# Nanobody mutations against a putative pyridoxamine 5'-phosphate oxidase domain

Target, a pyridoxamine 5'-phosphate oxidase putative domain-containing protein from a Rhodospirillaceae bacterium: MPDSDQSVTPGAMSETQLMKFLARGEVCRVSCLDDDGWPYAAPVWHAYEDGGLYLVGREEARWAHYMSRNPQVFACIDTVVEPNKVLIKGLAEIIETPNIGGKWVPIARRMATRYLGPDGPTYLEPTMNDPRWLIFIRPESIKTWTGNFSRLQ

Starting nanobody (VHH): QVQLVESGGGLVQAGGSLRLSCAASGRISENSYIGWFRQAPGKEREFVAVVKQSNGSTDYAHSVKGRFTISRDNAKNTVYLQMNSLKPEDTAVYYCAVLEDDDGPGLKQYWGQGTQVTVSS

Modelled complex:
Amino acid sequence: MPDSDQSVTPGAMSETQLMKFLARGEVCRVSCLDDDGWPYAAPVWHAYEDGGLYLVGREEARWAHYMSRNPQVFACIDTVVEPNKVLIKGLAEIIETPNIGGKWVPIARRMATRYLGPDGPTYLEPTMNDPRWLIFIRPESIKTWTGNFSRLQ
Amino acid sequence: QVQLVESGGGLVQAGGSLRLSCAASGRISENSYIGWFRQAPGKEREFVAVVKQSNGSTDYAHSVKGRFTISRDNAKNTVYLQMNSLKPEDTAVYYCAVLEDDDGPGLKQYWGQGTQVTVSS
Repeated sequence: MPDSDQSVTPGAMSETQLMKFLARGEVCRVSCLDDDGWPYAAPVWHAYEDGGLYLVGREEARWAHYMSRNPQVFACIDTVVEPNKVLIKGLAEIIETPNIGGKWVPIARRMATRYLGPDGPTYLEPTMNDPRWLIFIRPESIKTWTGNFSRLQ
Repeated sequence: QVQLVESGGGLVQAGGSLRLSCAASGRISENSYIGWFRQAPGKEREFVAVVKQSNGSTDYAHSVKGRFTISRDNAKNTVYLQMNSLKPEDTAVYYCAVLEDDDGPGLKQYWGQGTQVTVSS
């Protein structure tokens, strides 16, 4: 009979660890290039689905406008206390330009549940008449790190 | 650090009217929505009405359209909910909320403590 201990050695995340970590609602720090070629970074909600990151942005979001002009992006998702991080180099794809009621709606509702809890979609509802971008970051590489803290529970 | 204080709740007969007030203190961004949610016993909290700070546009839950009117006194950072043609189904605790939808990490929210509205049949 296997007597396997659930020890977590520091290093790259397994696929299971990665999916669990990305489901936790840690803030994504996405960076892109502004029109002058300087890095621009913004904290955003994300949804890791279909092998990449969905982002939903207000019509005025500067990061969405920059990504529409230069798709090279980098995303960092980490924690303050736990030694966990996910680094994504990728290309932004504009799935939808700003609209009301488009494909971004069910994604934004899932984000609201994850970041705000079961009542999140209710709190999002008053904002749904403001137009939104839907952007997908397709990874070219994903680098991960996890430490031993998770084995204590 | 936004603080919200509701007032104006009470007991009223069906068909009657009430006016709720929400006084907001602290800094409220121009990208905020100020409005009302309600929660009846044993039910989930639901959206009632909202006004967008930047342009004054309003939105209402279908169940209150035509009966409730949200308005804002810009000088006093106060939002009002005029509730007409009240029904027993409107009985709930009414919460004032500020919802901030900006470029940052999603929706920020601030809540008042609520005011009871009871509509008797």

Residues are numbered sequentially along each chain, not by an antibody scheme. All structures here were computed, and each outcome reflects a prediction of the interface rather than an affinity measurement.

The target site included a helical stretch with Y123, P126 and T127, the nearby loop residue D130, and a patch around P43, W45, R58 and R132. In the starting design, binder F37, R45, L107, Q109 and W111 lay against target Y123, while binder F47, V50 and L99 surrounded target P126. Binder Y33 and K52 made polar contacts with target D130, and CDR3 reached across the W45 patch. This design was the first lead.

## Trial 1: D103->G and G106->I

With D103->G and G106->I in CDR3, the modelled interaction stayed about the same. The isoleucine packed on target P43, V44 and W45, where glycine had only grazed W45. However, position 103 left target A61, and binder D101 lost its salt bridge to target R132. Gains and losses may have cancelled, and the lead was unchanged.

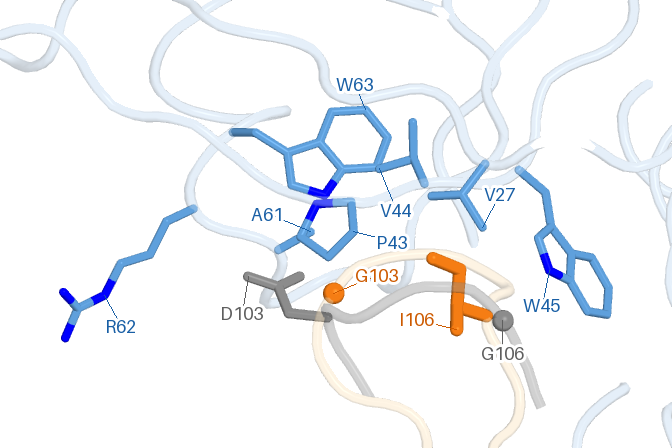
D103->G and G106->I near target P43, V44, W45 and A61, with old side chains gray, new ones orange and target residues blue. Dashes in these pictures mark polar contacts in a single prediction; the text goes by what most predictions agree on, which may be fewer bonds.

## Trial 2: D59->L

D59->L in CDR2 weakened the modelled interaction. The aspartate had only brushed target N129, and the variant could not be placed reliably. A polar residue may suit this edge better, though so faint a contact explains little. The mutation was dropped.

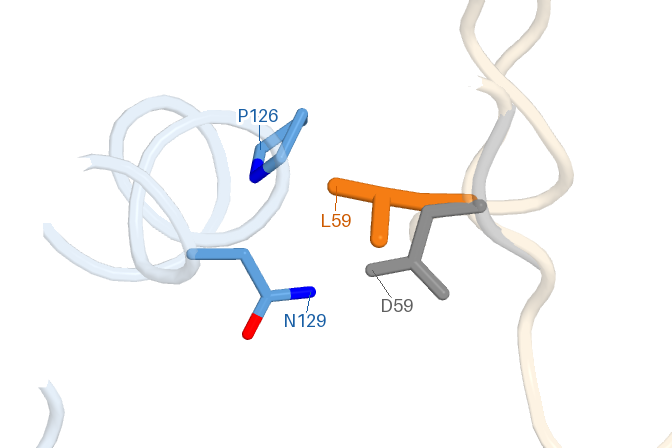
D59->L near target P126 and N129, with the variant laid onto the earlier design's pose.

## Trial 3: K52->R

After K52->R in CDR2, the modelled interaction was weaker. The lysine had formed a salt bridge with target D130, whereas the arginine variant had no dependable binding mode. The charge was conserved, so the bulkier guanidinium group may have fitted poorly. Lysine stayed.

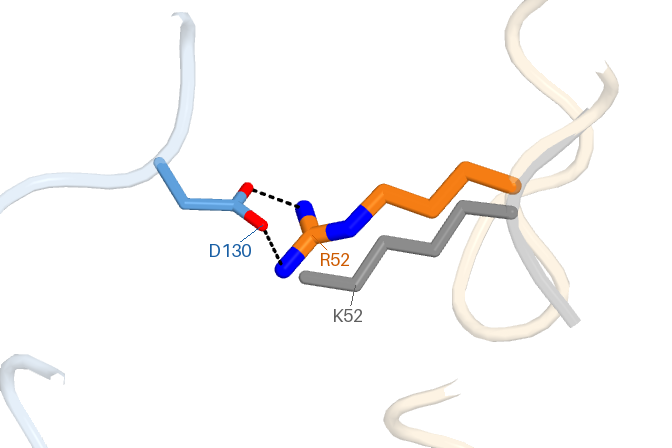
K52->R and target D130.

## Trial 4: G104->R and G106->V

The CDR3 pair G104->R and G106->V made no real difference to the modelled interaction. Arginine packed on target P43 and valine on W45, both barely reached by the glycines. Binder D101 switched its salt bridge from target R132 to R58, and binder D103 left target A61. Added packing brought no net benefit, and neither mutation was kept.

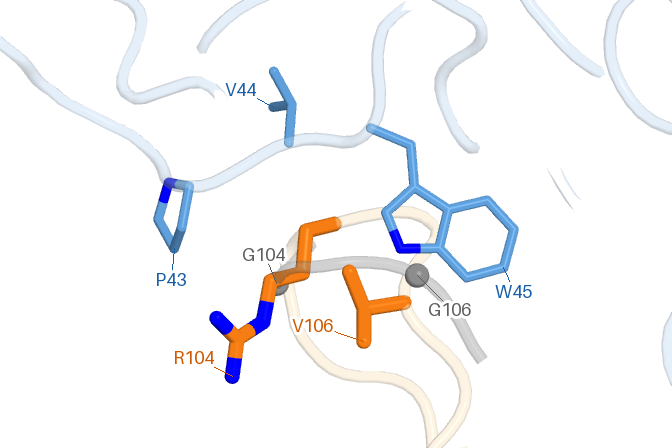
G104->R and G106->V beside target P43, V44 and W45.

## Trial 5: D101->E and G106->I

Combining D101->E and G106->I in CDR3 made the modelled interaction much stronger. Glutamate kept the packing on target R58 and the salt bridge to R132, while the backbone hydrogen bond to R58 passed to binder D102. I106 only skimmed target W45 in this model.

The longer acid may have reached R132 with the loop in a more comfortable position. Neither mutation was tested alone, although G106->I had brought no gain alongside D103->G. Both entered the current lead.

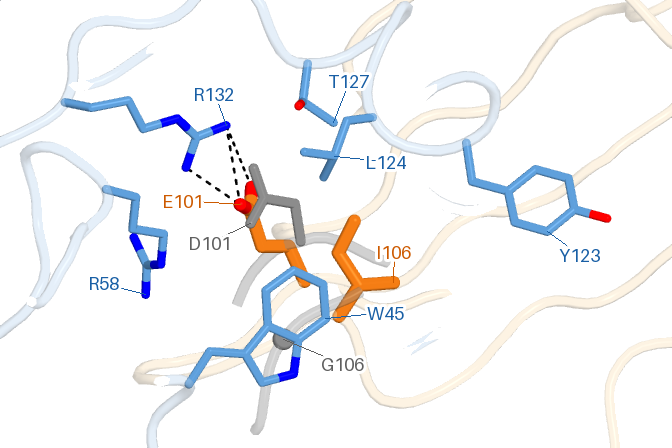
D101->E and G106->I with target W45, R58 and R132.

## Trial 6: V50->F

The modelled interaction grew stronger with V50->F in CDR2. Both side chains packed on target P126, and binder Y33 now joined in. Aromatic rings stack well against proline, so phenylalanine probably covered it more fully. F50 was carried forward.

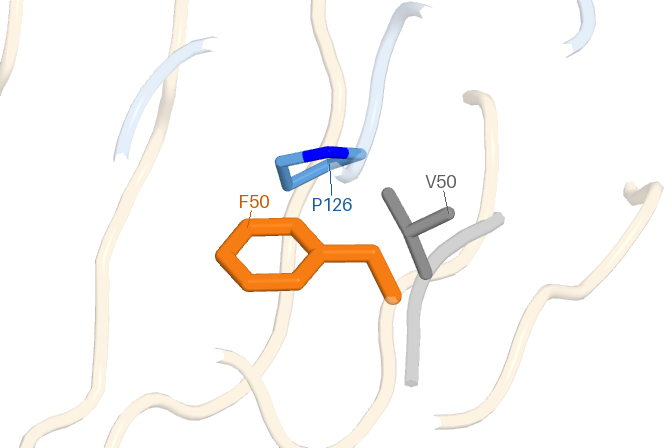
V50->F against target P126.

## Trial 7: Y33->D

Y33->D in CDR1 left the modelled interaction much weaker. Tyrosine had packed on target P126, T127 and D130 and hydrogen-bonded to D130. Aspartate barely reached P126 and T127, and binder K52 stopped packing on target D130. Losing the ring and bringing a negative charge near D130 were both plausible costs. The lead kept Y33.

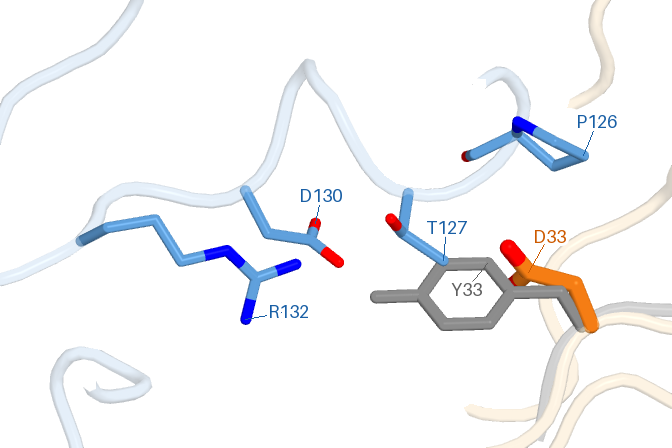
Y33->D near target P126, T127 and D130.

## Trial 8: N31->D and L107->I

N31->D in CDR1 together with L107->I in CDR3 gave a weaker modelled interaction. The aspartate gained a salt bridge to target R58. Leucine, however, had spanned target W45, L116 and Y123, while isoleucine packed only on L124. Branching closer to the backbone may have spoiled that hydrophobic fit and outweighed the new charge pair. Both were discarded.

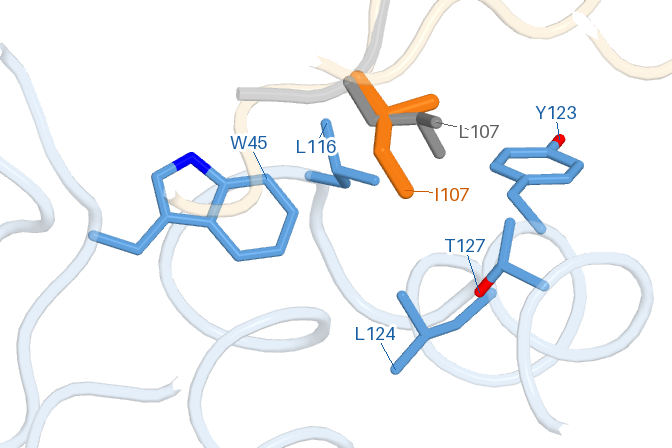
L107->I among target W45, L116, Y123 and L124.

## Trial 9: D102->E and I106->E

When CDR3 received D102->E and I106->E, the modelled interaction weakened. Position 102 lost its backbone hydrogen bond to target R58. In the current lead, I106 had settled onto target V27, P43 and W45, but glutamate hardly touched even W45. That nonpolar surface probably offered little to a carboxylate. The lead stood.

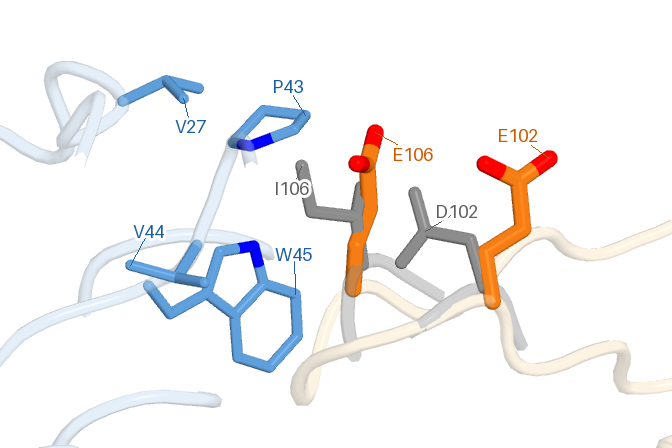
I106->E and D102->E, with target V27, P43, V44 and W45.

## Trial 10: F50->Y and D59->R

The CDR2 mutations F50->Y and D59->R weakened the modelled interaction sharply. Tyrosine still packed on target P126 and added a hydrogen bond to its backbone. Arginine traded the hydrogen bond D59 made to target N129 in the current lead for a salt bridge and hydrogen bond with E125. Binder Y33 stopped packing on target D130.

The contacts did not explain so large a loss, though new polar bonds must repay the cost of shedding water. Neither mutation was retained.

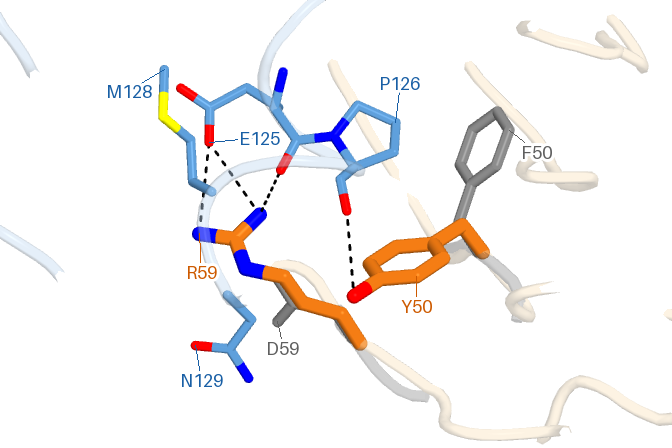
F50->Y and D59->R near target E125, P126 and N129.

## Trial 11: L99->A and L107->D

A much weaker modelled interaction followed L99->A and L107->D in CDR3. The leucines had covered target P126 and the W45, L116 and Y123 cluster respectively, and the variant had no trustworthy pose. Shrinking one and charging the other probably removed important hydrophobic packing. Both leucines stayed.

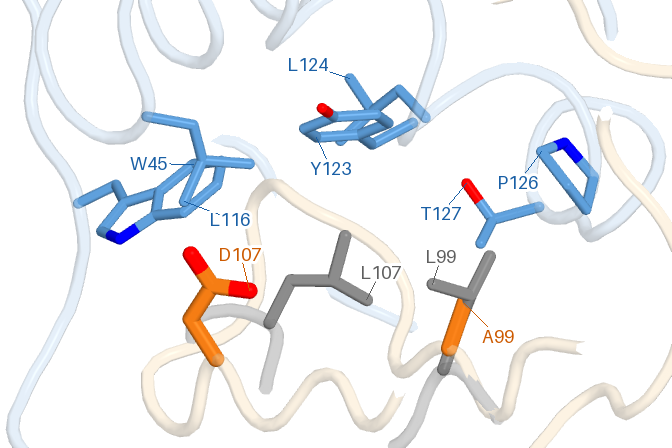
L99->A and L107->D near target W45, L116, Y123 and P126, with the variant laid onto the earlier design's pose.

## Trial 12: L99->S and D103->G

With L99->S and D103->G in CDR3, the modelled interaction became far weaker, and the placement was uncertain. L99 had packed on target P126, while D103 had a salt bridge to target R58 and a backbone hydrogen bond to W63. D103->G had been tolerated in trial 1, which pointed toward L99->S, but the background differed. The pair was dropped.

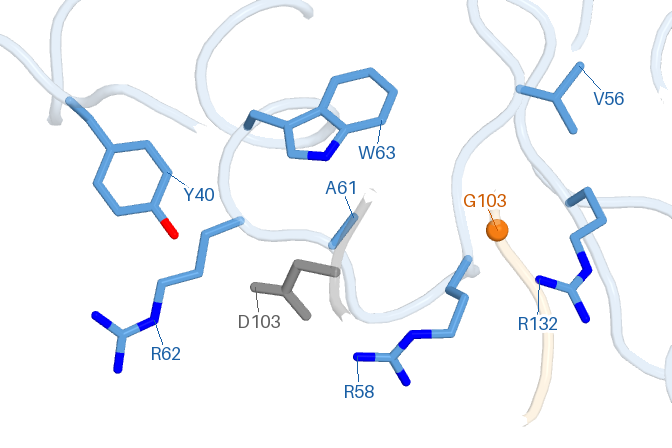
D103->G near target R58, A61 and W63, with the variant laid onto the earlier design's pose.

## Trial 13: F50->E and P105->I

F50->E in CDR2 and P105->I in CDR3 produced a much weaker modelled interaction. Isoleucine packed on target W45 and V56, which proline had only grazed in the current lead. Glutamate still touched target P126, but replacing an aromatic face with a charge there was the likelier cost. The lead did not change.

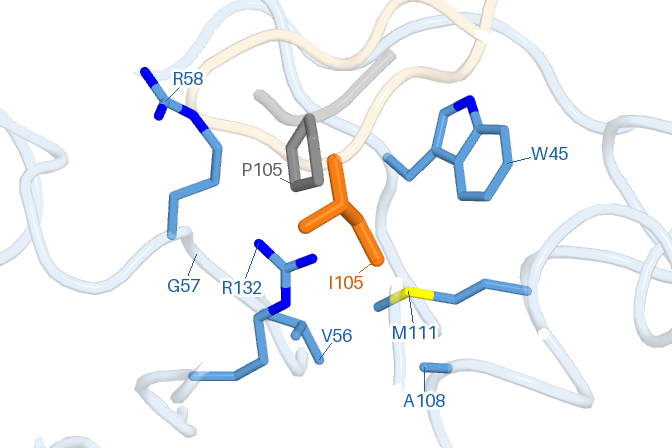
P105->I beside target W45 and V56.

## Trial 14: F50->V and G104->S

The modelled interaction weakened greatly with F50->V in CDR2 and G104->S in CDR3. Valine still met target P126 but reversed the helpful mutation of trial 6. Serine packed on target P43 and hydrogen-bonded to its backbone, while binder D103 shifted toward target R62 and lost its R58 salt bridge. Both mutations may have contributed, and neither was kept.

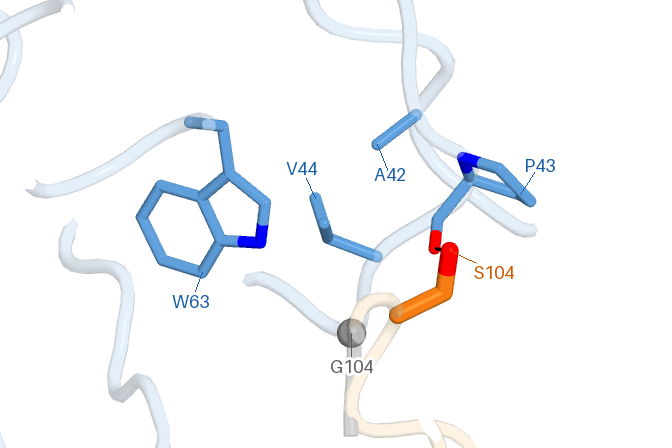
G104->S near target P43, V44 and W63.

## Trial 15: D103->L and Q109->R

Introducing D103->L and Q109->R into CDR3 made the modelled interaction weaker. Leucine preserved the backbone hydrogen bond to target W63 but could not form the salt bridge to R58. Arginine kept contact with target Y123 and added L116, apparently too little to compensate. The current lead remained.

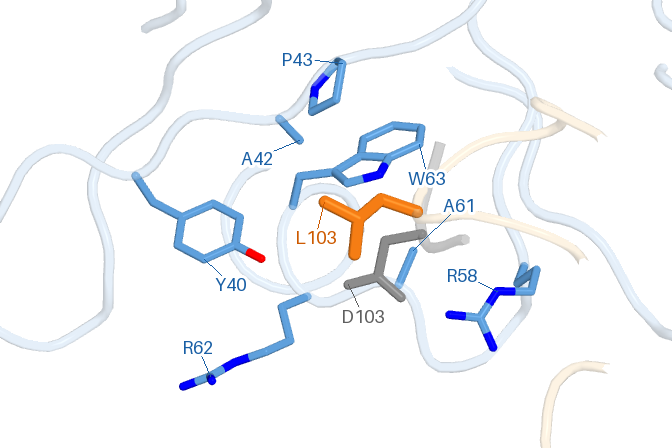
D103->L near target R58, A61 and W63.

## Trial 16: L99->V

On its own, L99->V in CDR3 weakened the modelled interaction. The shorter side chain lost target P126 and only brushed Y123, and binder Y33 stopped packing on target D130. Together with the alanine and serine variants, this suggested that position 99 needed leucine's reach. L99 was retained.

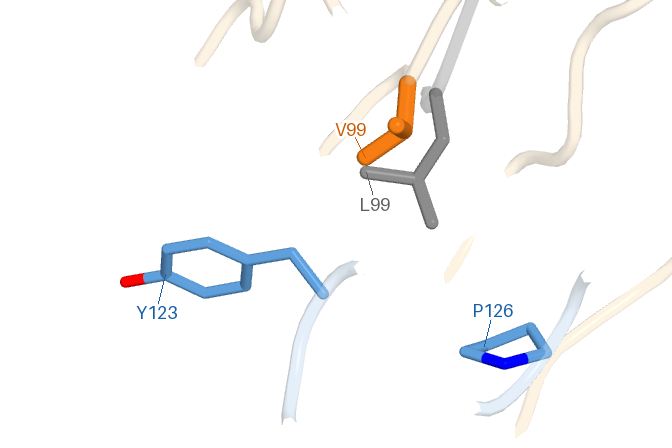
L99->V with target Y123 and P126.

## Trial 17: N31->Q and I106->M

N31->Q in CDR1 and I106->M in CDR3 left the modelled interaction essentially unchanged. Glutamine packed on target R58, which asparagine had barely reached. Methionine kept target P43 and W45 and exchanged V27 for V44, suggesting that this surface accepted more than one hydrophobic shape. The pair was not adopted.

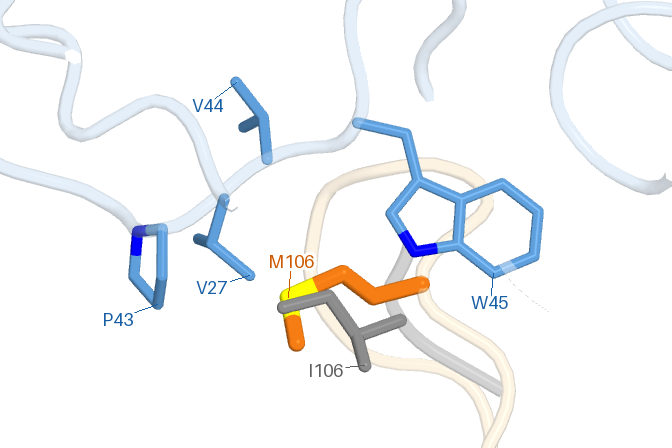
I106->M over target V27, P43, V44 and W45.

## Trial 18: Y33->H and P105->L

With Y33->H in CDR1 and P105->L in CDR3, the modelled interaction got stronger. Histidine packed less widely than tyrosine but kept target T127 and the hydrogen bond to D130. Leucine packed on target W45, V56 and A108, where proline had sat loosely, and binder D103 gained a backbone hydrogen bond with target R58. Filling that hydrophobic recess was a plausible cause, though the mutations were not separated. Both were carried forward.

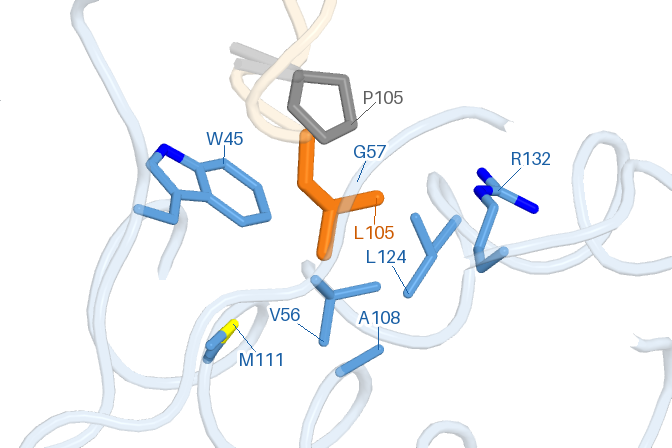
P105->L among target W45, V56 and A108.

## The design with Y33->H, V50->F, D101->E, P105->L and G106->I

The best design came from trial 18. Its modelled interaction was much stronger than that of the start, and its interface was predicted with confidence.

Final sequence: QVQLVESGGGLVQAGGSLRLSCAASGRISENSHIGWFRQAPGKEREFVAFVKQSNGSTDYAHSVKGRFTISRDNAKNTVYLQMNSLKPEDTAVYYCAVLEEDDGLILKQYWGQGTQVTVSS

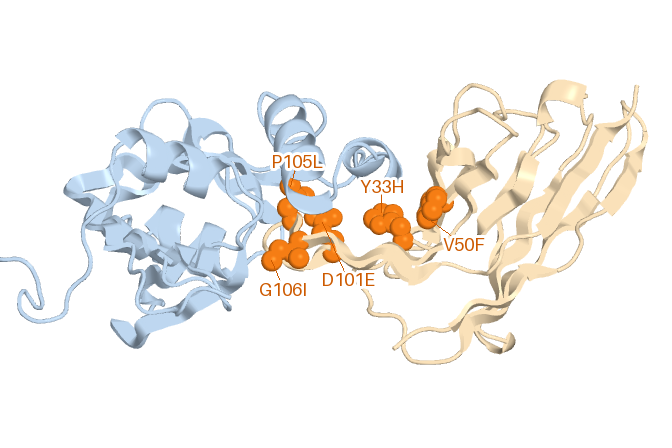
The final complex, with the target pale blue, the binder pale orange and the side chains that differ from the start as orange spheres.

## What this target wants from a binder

The predictions favored hydrophobic cover for target P126, with phenylalanine at binder position 50 and leucine at 99, flanked by framework F37 and F47. Around target W45 and Y123, the best design placed leucines at binder 105 and 107, with isoleucine at 106, where methionine also seemed acceptable.

The favored polar contacts were specific. Target D130 paired with binder K52 and with a hydrogen-bonding ring, histidine or tyrosine, at binder 33. Target R132 and R58 paired with binder E101 and D103, and target N129 with binder D59.

The predictions argued against shortening binder L99, replacing K52 with arginine, or putting leucine at 59. They also disfavored acids at binder 33, 50, 106 and 107, although the last three were tested only in pairs. Extra hydrogen bonds or salt bridges did not ensure a stronger modelled interaction, especially when existing packing was lost.